Side-chain preferences of a minibinder against a DOD-type homing endonuclease domain

The target is a bacterial DOD-type homing endonuclease domain-containing protein.

Target sequence: MPELKYNENFAYVAGVALGDGNLSNPNGRAVRLRVTCDNKYPKLIDRIKKSIKVLLPENQVSLVGRKRNCTDVSCYSNKWEKLLGWRADGGSKYKQKVSIPGWIKIKKIYKIACLKGLIETDGSVYIDRGYEMVIFKTIIPGLAKDVFELIKSLGFQPHIYKLKGNYDLEHNFNRKPSYHVRISKRVREFLDLLQIKKN

Starting minibinder sequence: HLSEPELDGLLFYLWLLYEYLKEYLKRYHPGYGDREIVRRFYRKYYHSPEVRYLRRRFGLRWYYEMLRHPPRDFGDRRHFFDHQ

Modelled complex:
Amino acid sequence: MPELKYNENFAYVAGVALGDGNLSNPNGRAVRLRVTCDNKYPKLIDRIKKSIKVLLPENQVSLVGRKRNCTDVSCYSNKWEKLLGWRADGGSKYKQKVSIPGWIKIKKIYKIACLKGLIETDGSVYIDRGYEMVIFKTIIPGLAKDVFELIKSLGFQPHIYKLKGNYDLEHNFNRKPSYHVRISKRVREFLDLLQIKKN
Amino acid sequence: HLSEPELDGLLFYLWLLYEYLKEYLKRYHPGYGDREIVRRFYRKYYHSPEVRYLRRRFGLRWYYEMLRHPPRDFGDRRHFFDHQ
Repeated sequence: MPELKYNENFAYVAGVALGDGNLSNPNGRAVRLRVTCDNKYPKLIDRIKKSIKVLLPENQVSLVGRKRNCTDVSCYSNKWEKLLGWRADGGSKYKQKVSIPGWIKIKKIYKIACLKGLIETDGSVYIDRGYEMVIFKTIIPGLAKDVFELIKSLGFQPHIYKLKGNYDLEHNFNRKPSYHVRISKRVREFLDLLQIKKN
Repeated sequence: HLSEPELDGLLFYLWLLYEYLKEYLKRYHPGYGDREIVRRFYRKYYHSPEVRYLRRRFGLRWYYEMLRHPPRDFGDRRHFFDHQ
């Protein structure tokens, strides 16, 4: 039985799910985790698939092609809600105020793995041509704070920038405030620690 | 005057505003080129505290140069730092 044994792979999958994961119950009987990935990152897609398979070795992990050059990594398991800490039927991750699980916050190796998952999915890396930074964006304030705290606890200097909603877009679109956690110093050291690659 | 880290933070915040405007303009005005987007950014945010600070620190001549000969991307921060 693949159980609630905390490890680096579980922390990575949790980070991926908090980033680009969606929990749903499309047939009313089984919870689905779906991670939507850009096709231009085939190594990331493969890494996510393999990491989910390691976590749930008795479950099928499928790749489903989509229009718009995306692939969904999909896995059904009724264990997802307990593993990840939010509900498939509770609305968006924003509404549910998802956060990094406490067990990830107590060990350096879990922090590193979870941050890798979050940044590889919802992060932006600009490390070419002498302009280096890493940015993690979320609309979920508690998640932004958690990411900030994890990065700080690893010895780096993150900053949070809040972009107010509604200020810049007037064409009938209510955009929630967004939070951007940024690292602009020792970026290569940070990326090496998390084993994030520019591919 | 802001310290180098504080100026870097201000420029990053402006870059976030720029990326939002760029996303909007590319969606609703796909004919606008990259330089036009930067020009419209500096016009839109003329009165913001951040652009006001830049106008005070680097002068109005700098600001009008951004309107007349805008760079292709706000992310090119070399205009604000020696060899950054």

All structures and binding changes are predicted by a model, not measured.

The first variant, L16H, alters a leucine in the binder's first helix that rests against target H180. The replacement is likely a large setback. The model cannot place the variant reliably, so its contacts are unknown, but a polar ring may be a poor substitute for a hydrophobic side chain here. L16 stays.

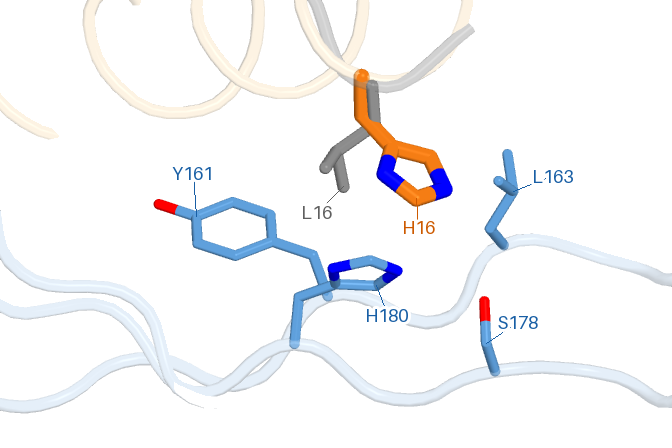
L16H laid onto the earlier pose near target Y161, L163 and H180, with the old side chain gray, the new one orange and target residues blue. Only one of the repeated predictions is pictured each time, with dashes for its possible hydrogen bonds; the text follows the consensus of the predictions, so the two can differ.

On the same helix, F12W enlarges a ring that touches M133, I135, Y161, H180 and R182 on the target's strands. In this model, it appears to leave the binder far worse at binding. No dependable complex emerges. Phenylalanine probably fills a space too confined for the larger indole, and it is retained.

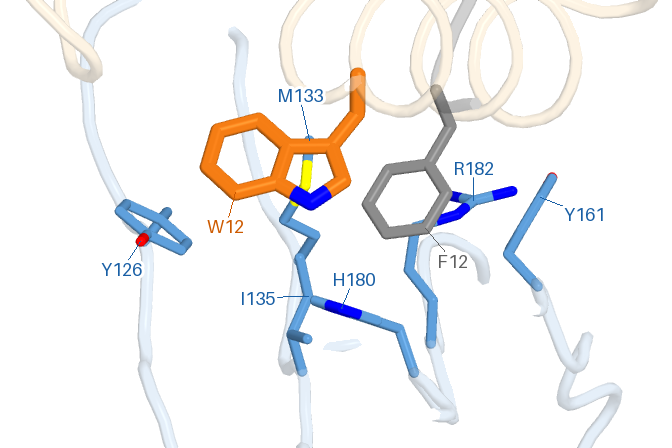
F12W among target M133, I135, Y161, H180 and R182.

P5W replaces a proline early in the first helix that has no consistent contact with the target. When it is introduced, predicted binding is essentially unchanged. The tryptophan reaches target H159 and K185, but this apparently peripheral contact brings no clear benefit, and P5 remains.

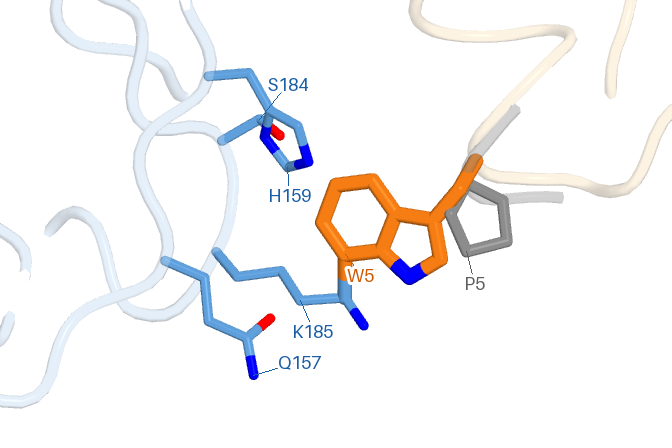
P5W beside target H159 and K185.

G9W puts a bulky side chain on the first helix where glycine only grazes target Y161. The result is predicted to be a much looser binder than the best design so far. Its placement is uncertain, possibly because tryptophan cannot fit between helix and target, and the replacement is dropped.

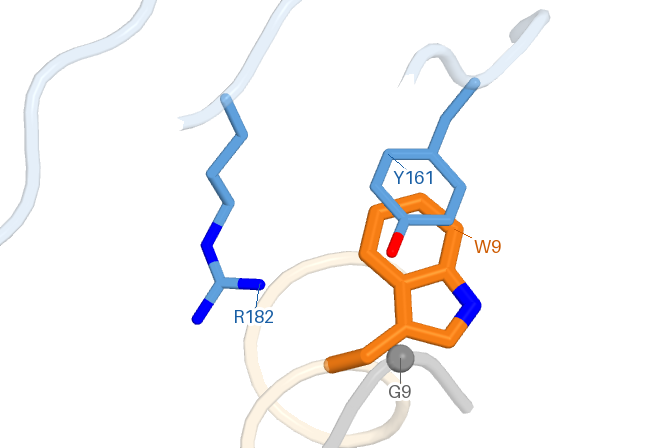
G9W near target Y161 and R182.

G9H replaces the same glycine, at the edge of target Y161, with histidine. This is likely a large improvement. H9 lies against target H159 and Y161 and forms a hydrogen bond with the latter. The binder shifts, bringing its L16 to target L163 and its F74 to target M133, while its W15 leaves target I135. Histidine seems small enough to fit where tryptophan does not, while supplying a ring and a polar group that glycine lacks. G9H is carried forward.

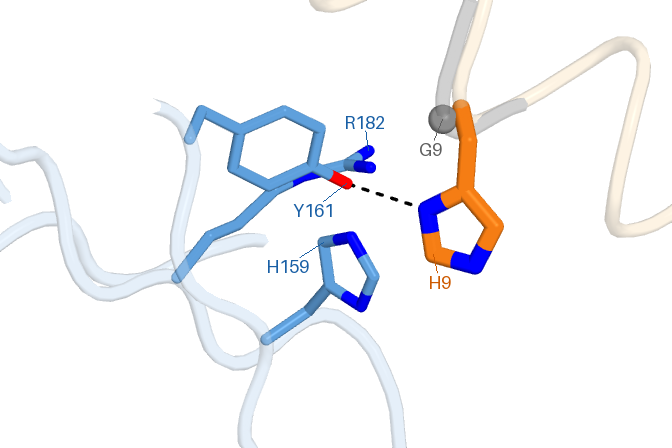
G9H with target H159, Y161 and R182.

L16E puts a charge in place of the leucine that now touches target Y161, L163 and H180. In the model, it leaves the binder much worse at binding, with no reliable bound arrangement. Burying a carboxylate is generally costly, and together with L16H this suggests a need for nonpolar contact. The leucine is kept.

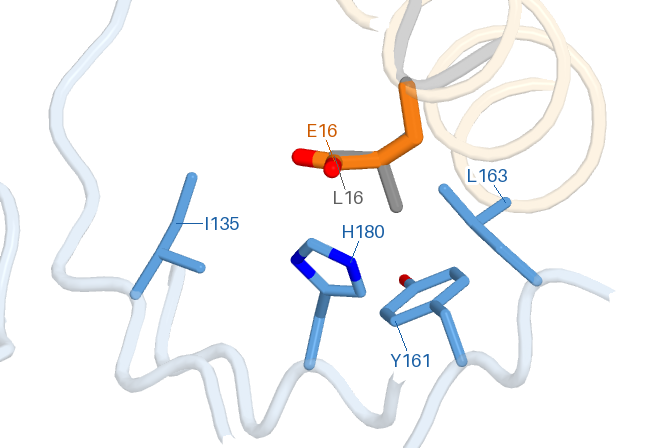
L16E laid onto the earlier pose, with target I135, Y161, L163 and H180.

H9D exchanges the histidine that contacts target H159 and Y161 for aspartate. When it enters the best design so far, predicted binding weakens. D9 still touches Y161 and hydrogen-bonds to it, but no longer meets H159. The hydrogen bond alone therefore seems insufficient to explain the benefit of histidine, which stays.

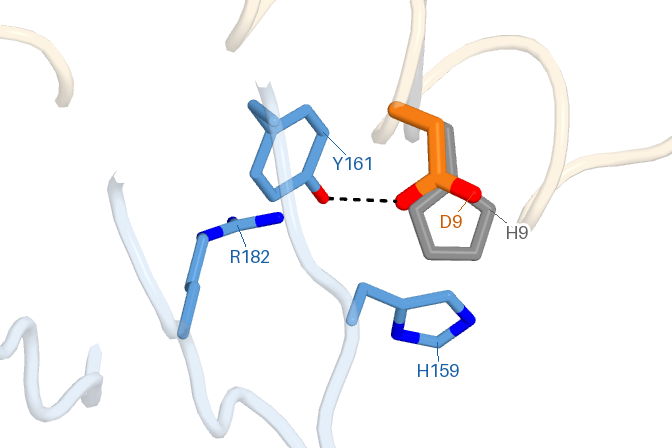
H9D beside target H159 and Y161.

Farther along the first helix, Y20R replaces a tyrosine lying against target L163 and R175. The resulting binder is predicted to be tighter. R20 preserves both contacts and adds a hydrogen bond to the backbone of target K164, despite the nearby positive charge of R175. Binder W15 gains contact with target Y126, M133 and I135, while binder F74 loses M133. A flexible chain with a polar tip may suit this site better than a rigid ring. Y20R joins G9H.

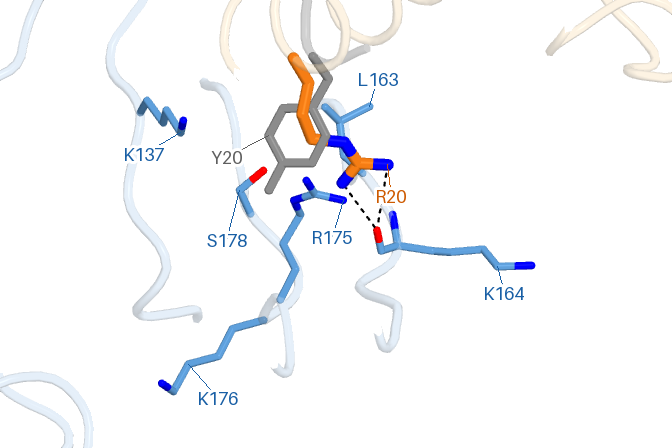
Y20R with target L163, K164 and R175.

R20Q substitutes neutral glutamine for this arginine, which engages target L163, K164 and R175. It is likely a wash. Q20 keeps the L163 and R175 contacts without the backbone hydrogen bond, and binder W15 loses target M133. Relief of charge repulsion may offset the lost bond, or that bond may contribute little. R20 is retained.

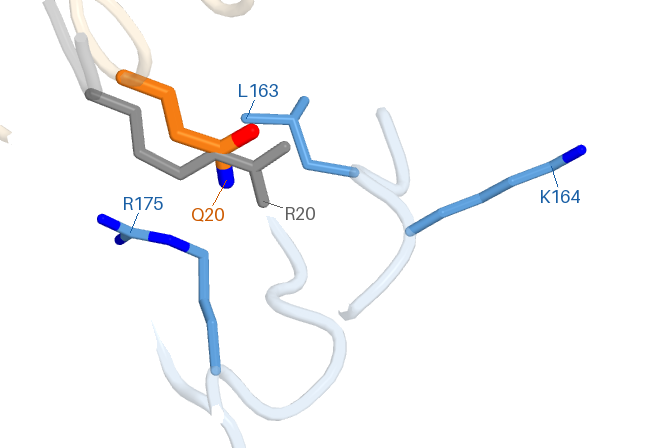
R20Q with target L163, K164 and R175.

Y13W enlarges a first-helix residue that touches target L163. In this model, the binder appears worse at binding. W13 spreads across target Y161, K162 and L163, but binder H9 no longer lies against Y161. The added surface may come at the expense of a more useful neighboring contact, and Y13 stays.

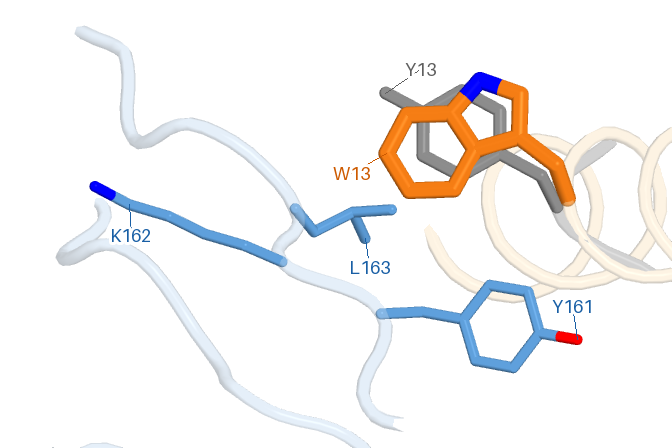
Y13W alongside target Y161, K162 and L163.

Y28F removes the hydroxyl from a tyrosine late in the first helix that meets target H171. With this replacement, computed binding stays about the same. Phenylalanine maintains the contact, suggesting that the hydroxyl is dispensable. The variant is not adopted.

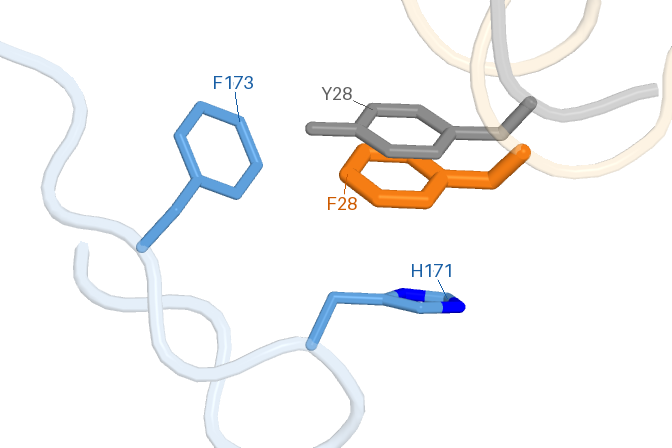
Y28F near target H171 and F173.

R20F places an aromatic ring where arginine touches target L163 and R175 and bonds to the K164 backbone. The outcome is a looser predicted binder than the best design so far. F20 keeps the two contacts but lacks the hydrogen bond, and the binder moves. Its L17 reaches target Y167 and its K44 forms a salt bridge with target D168, while its W15 leaves target Y126 and I135 and its Y24 loses a hydrogen bond to D168. Both aromatic residues thus trail arginine whereas glutamine matches it, which points to flexibility and polarity more than charge. R20 stays.

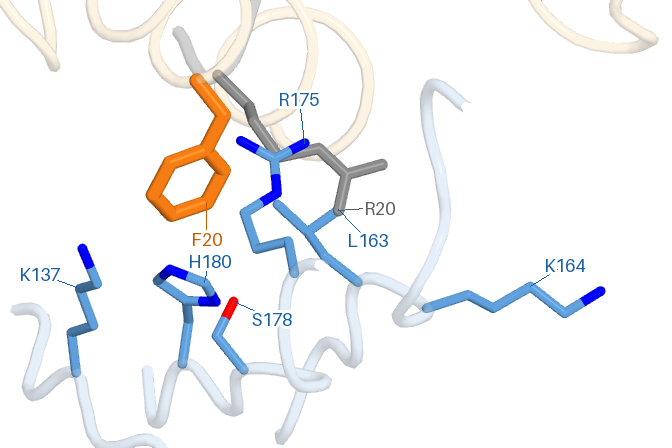
R20F among target L163, K164, R175 and H180.

D73S alters a binder loop residue that forms a salt bridge with target R129. It is likely an improvement. S73 hydrogen-bonds to target D128 instead. In the binder's fifth helix, F74 regains target M133, and R78 and H79 settle against target Y131, although binder W15 loses target Y126, M133 and I135. A small neutral residue may sit more comfortably beside acidic D128 and let that helix engage. D73S is carried forward with G9H/Y20R.

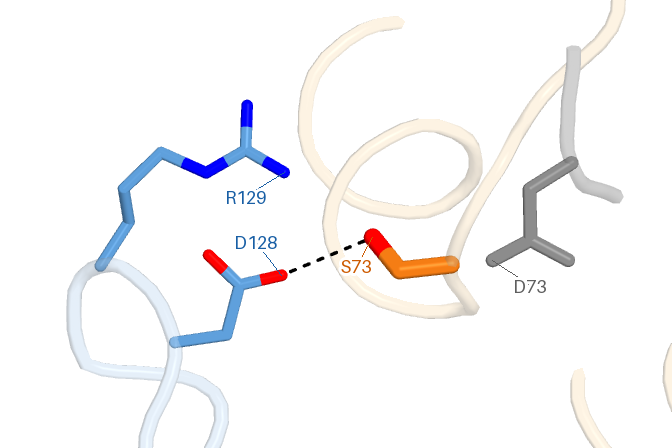
D73S near target D128 and R129, with the old binder laid onto the new pose.

Y28H changes the tyrosine that now rests on target H171 and F173. In the model, the binder appears no better or worse at binding. H28 touches H171 and hydrogen-bonds to it but loses F173, perhaps an even exchange. Y28 remains.

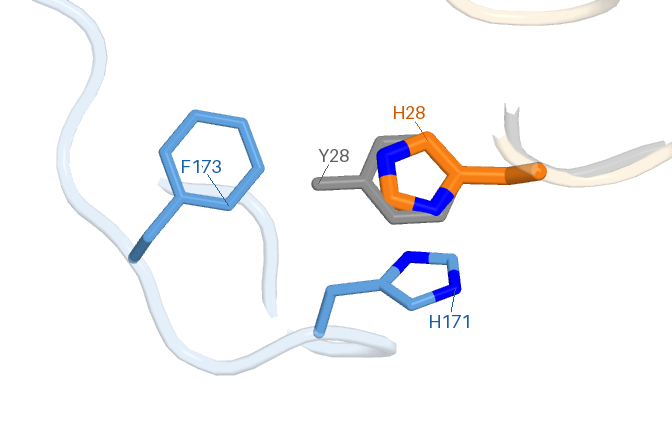
Y28H beside target H171 and F173.

H69N replaces a binder loop histidine that has no lasting contact with the target. When it is introduced, modelled binding is essentially unchanged. Asparagine also stays clear of the target, which probably explains the indifference, and H69 is kept.

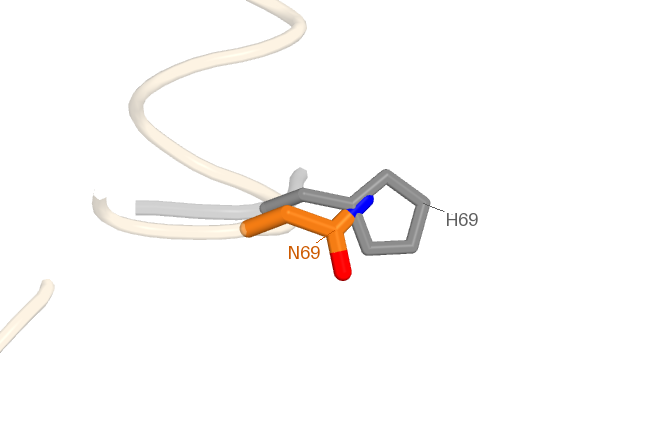
H69N, with no target residue close enough to be drawn.

D8Q neutralizes the first-helix aspartate that forms a salt bridge with target R182. The resulting binder is expected to be far looser than the best design so far. Q8 finds no steady partner, the binder shifts, and its R78 and H79 come away from target Y131. The salt bridge probably helps set the orientation of the whole binder, and D8 is retained.

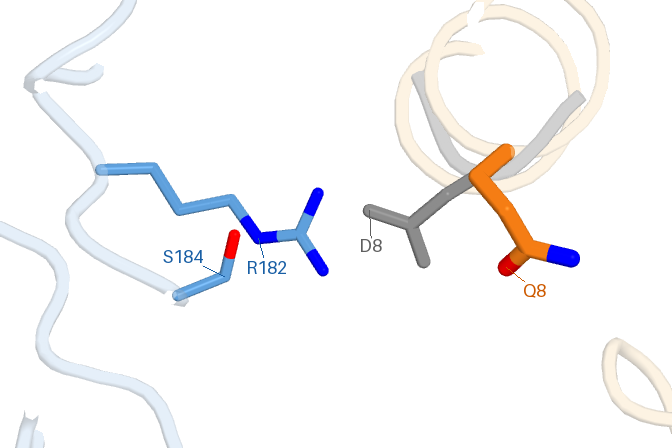
D8Q near target R182 and S184.

The best design overall carries G9H/Y20R/D73S. It is predicted to bind far better than the starting design, and its interface is modelled with confidence.

Final sequence: HLSEPELDHLLFYLWLLYERLKEYLKRYHPGYGDREIVRRFYRKYYHSPEVRYLRRRFGLRWYYEMLRHPPRSFGDRRHFFDHQ

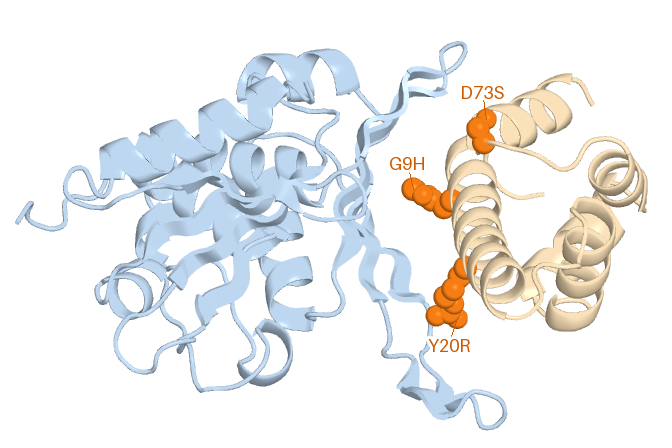
The final complex, with the target pale blue, the binder pale orange and the side chains of G9H/Y20R/D73S as orange spheres.

The predictions favor a binder whose first helix lies across the target's strands. That helix offers aspartate at position 8 to target R182, histidine at 9 to target H159 and Y161, phenylalanine at 12 to the target patch around M133 and I135, and leucine at 16 to target Y161, L163 and H180. Beside target L163, tyrosine is preferred to tryptophan at binder position 13, and a flexible polar residue, arginine or glutamine, suits position 20. Serine at binder position 73 pairs with target D128, next to a second contact region where the fifth helix meets target R129, Y131 and M133.

Binder positions 5, 28 and 69 tolerate the replacements tried without predicted gain. The predictions disfavor tryptophan at 9, 12 or 13, aspartate in place of histidine at 9, polar or charged residues at 16, aromatic rings at 20, and loss of the acidic side chain at 8.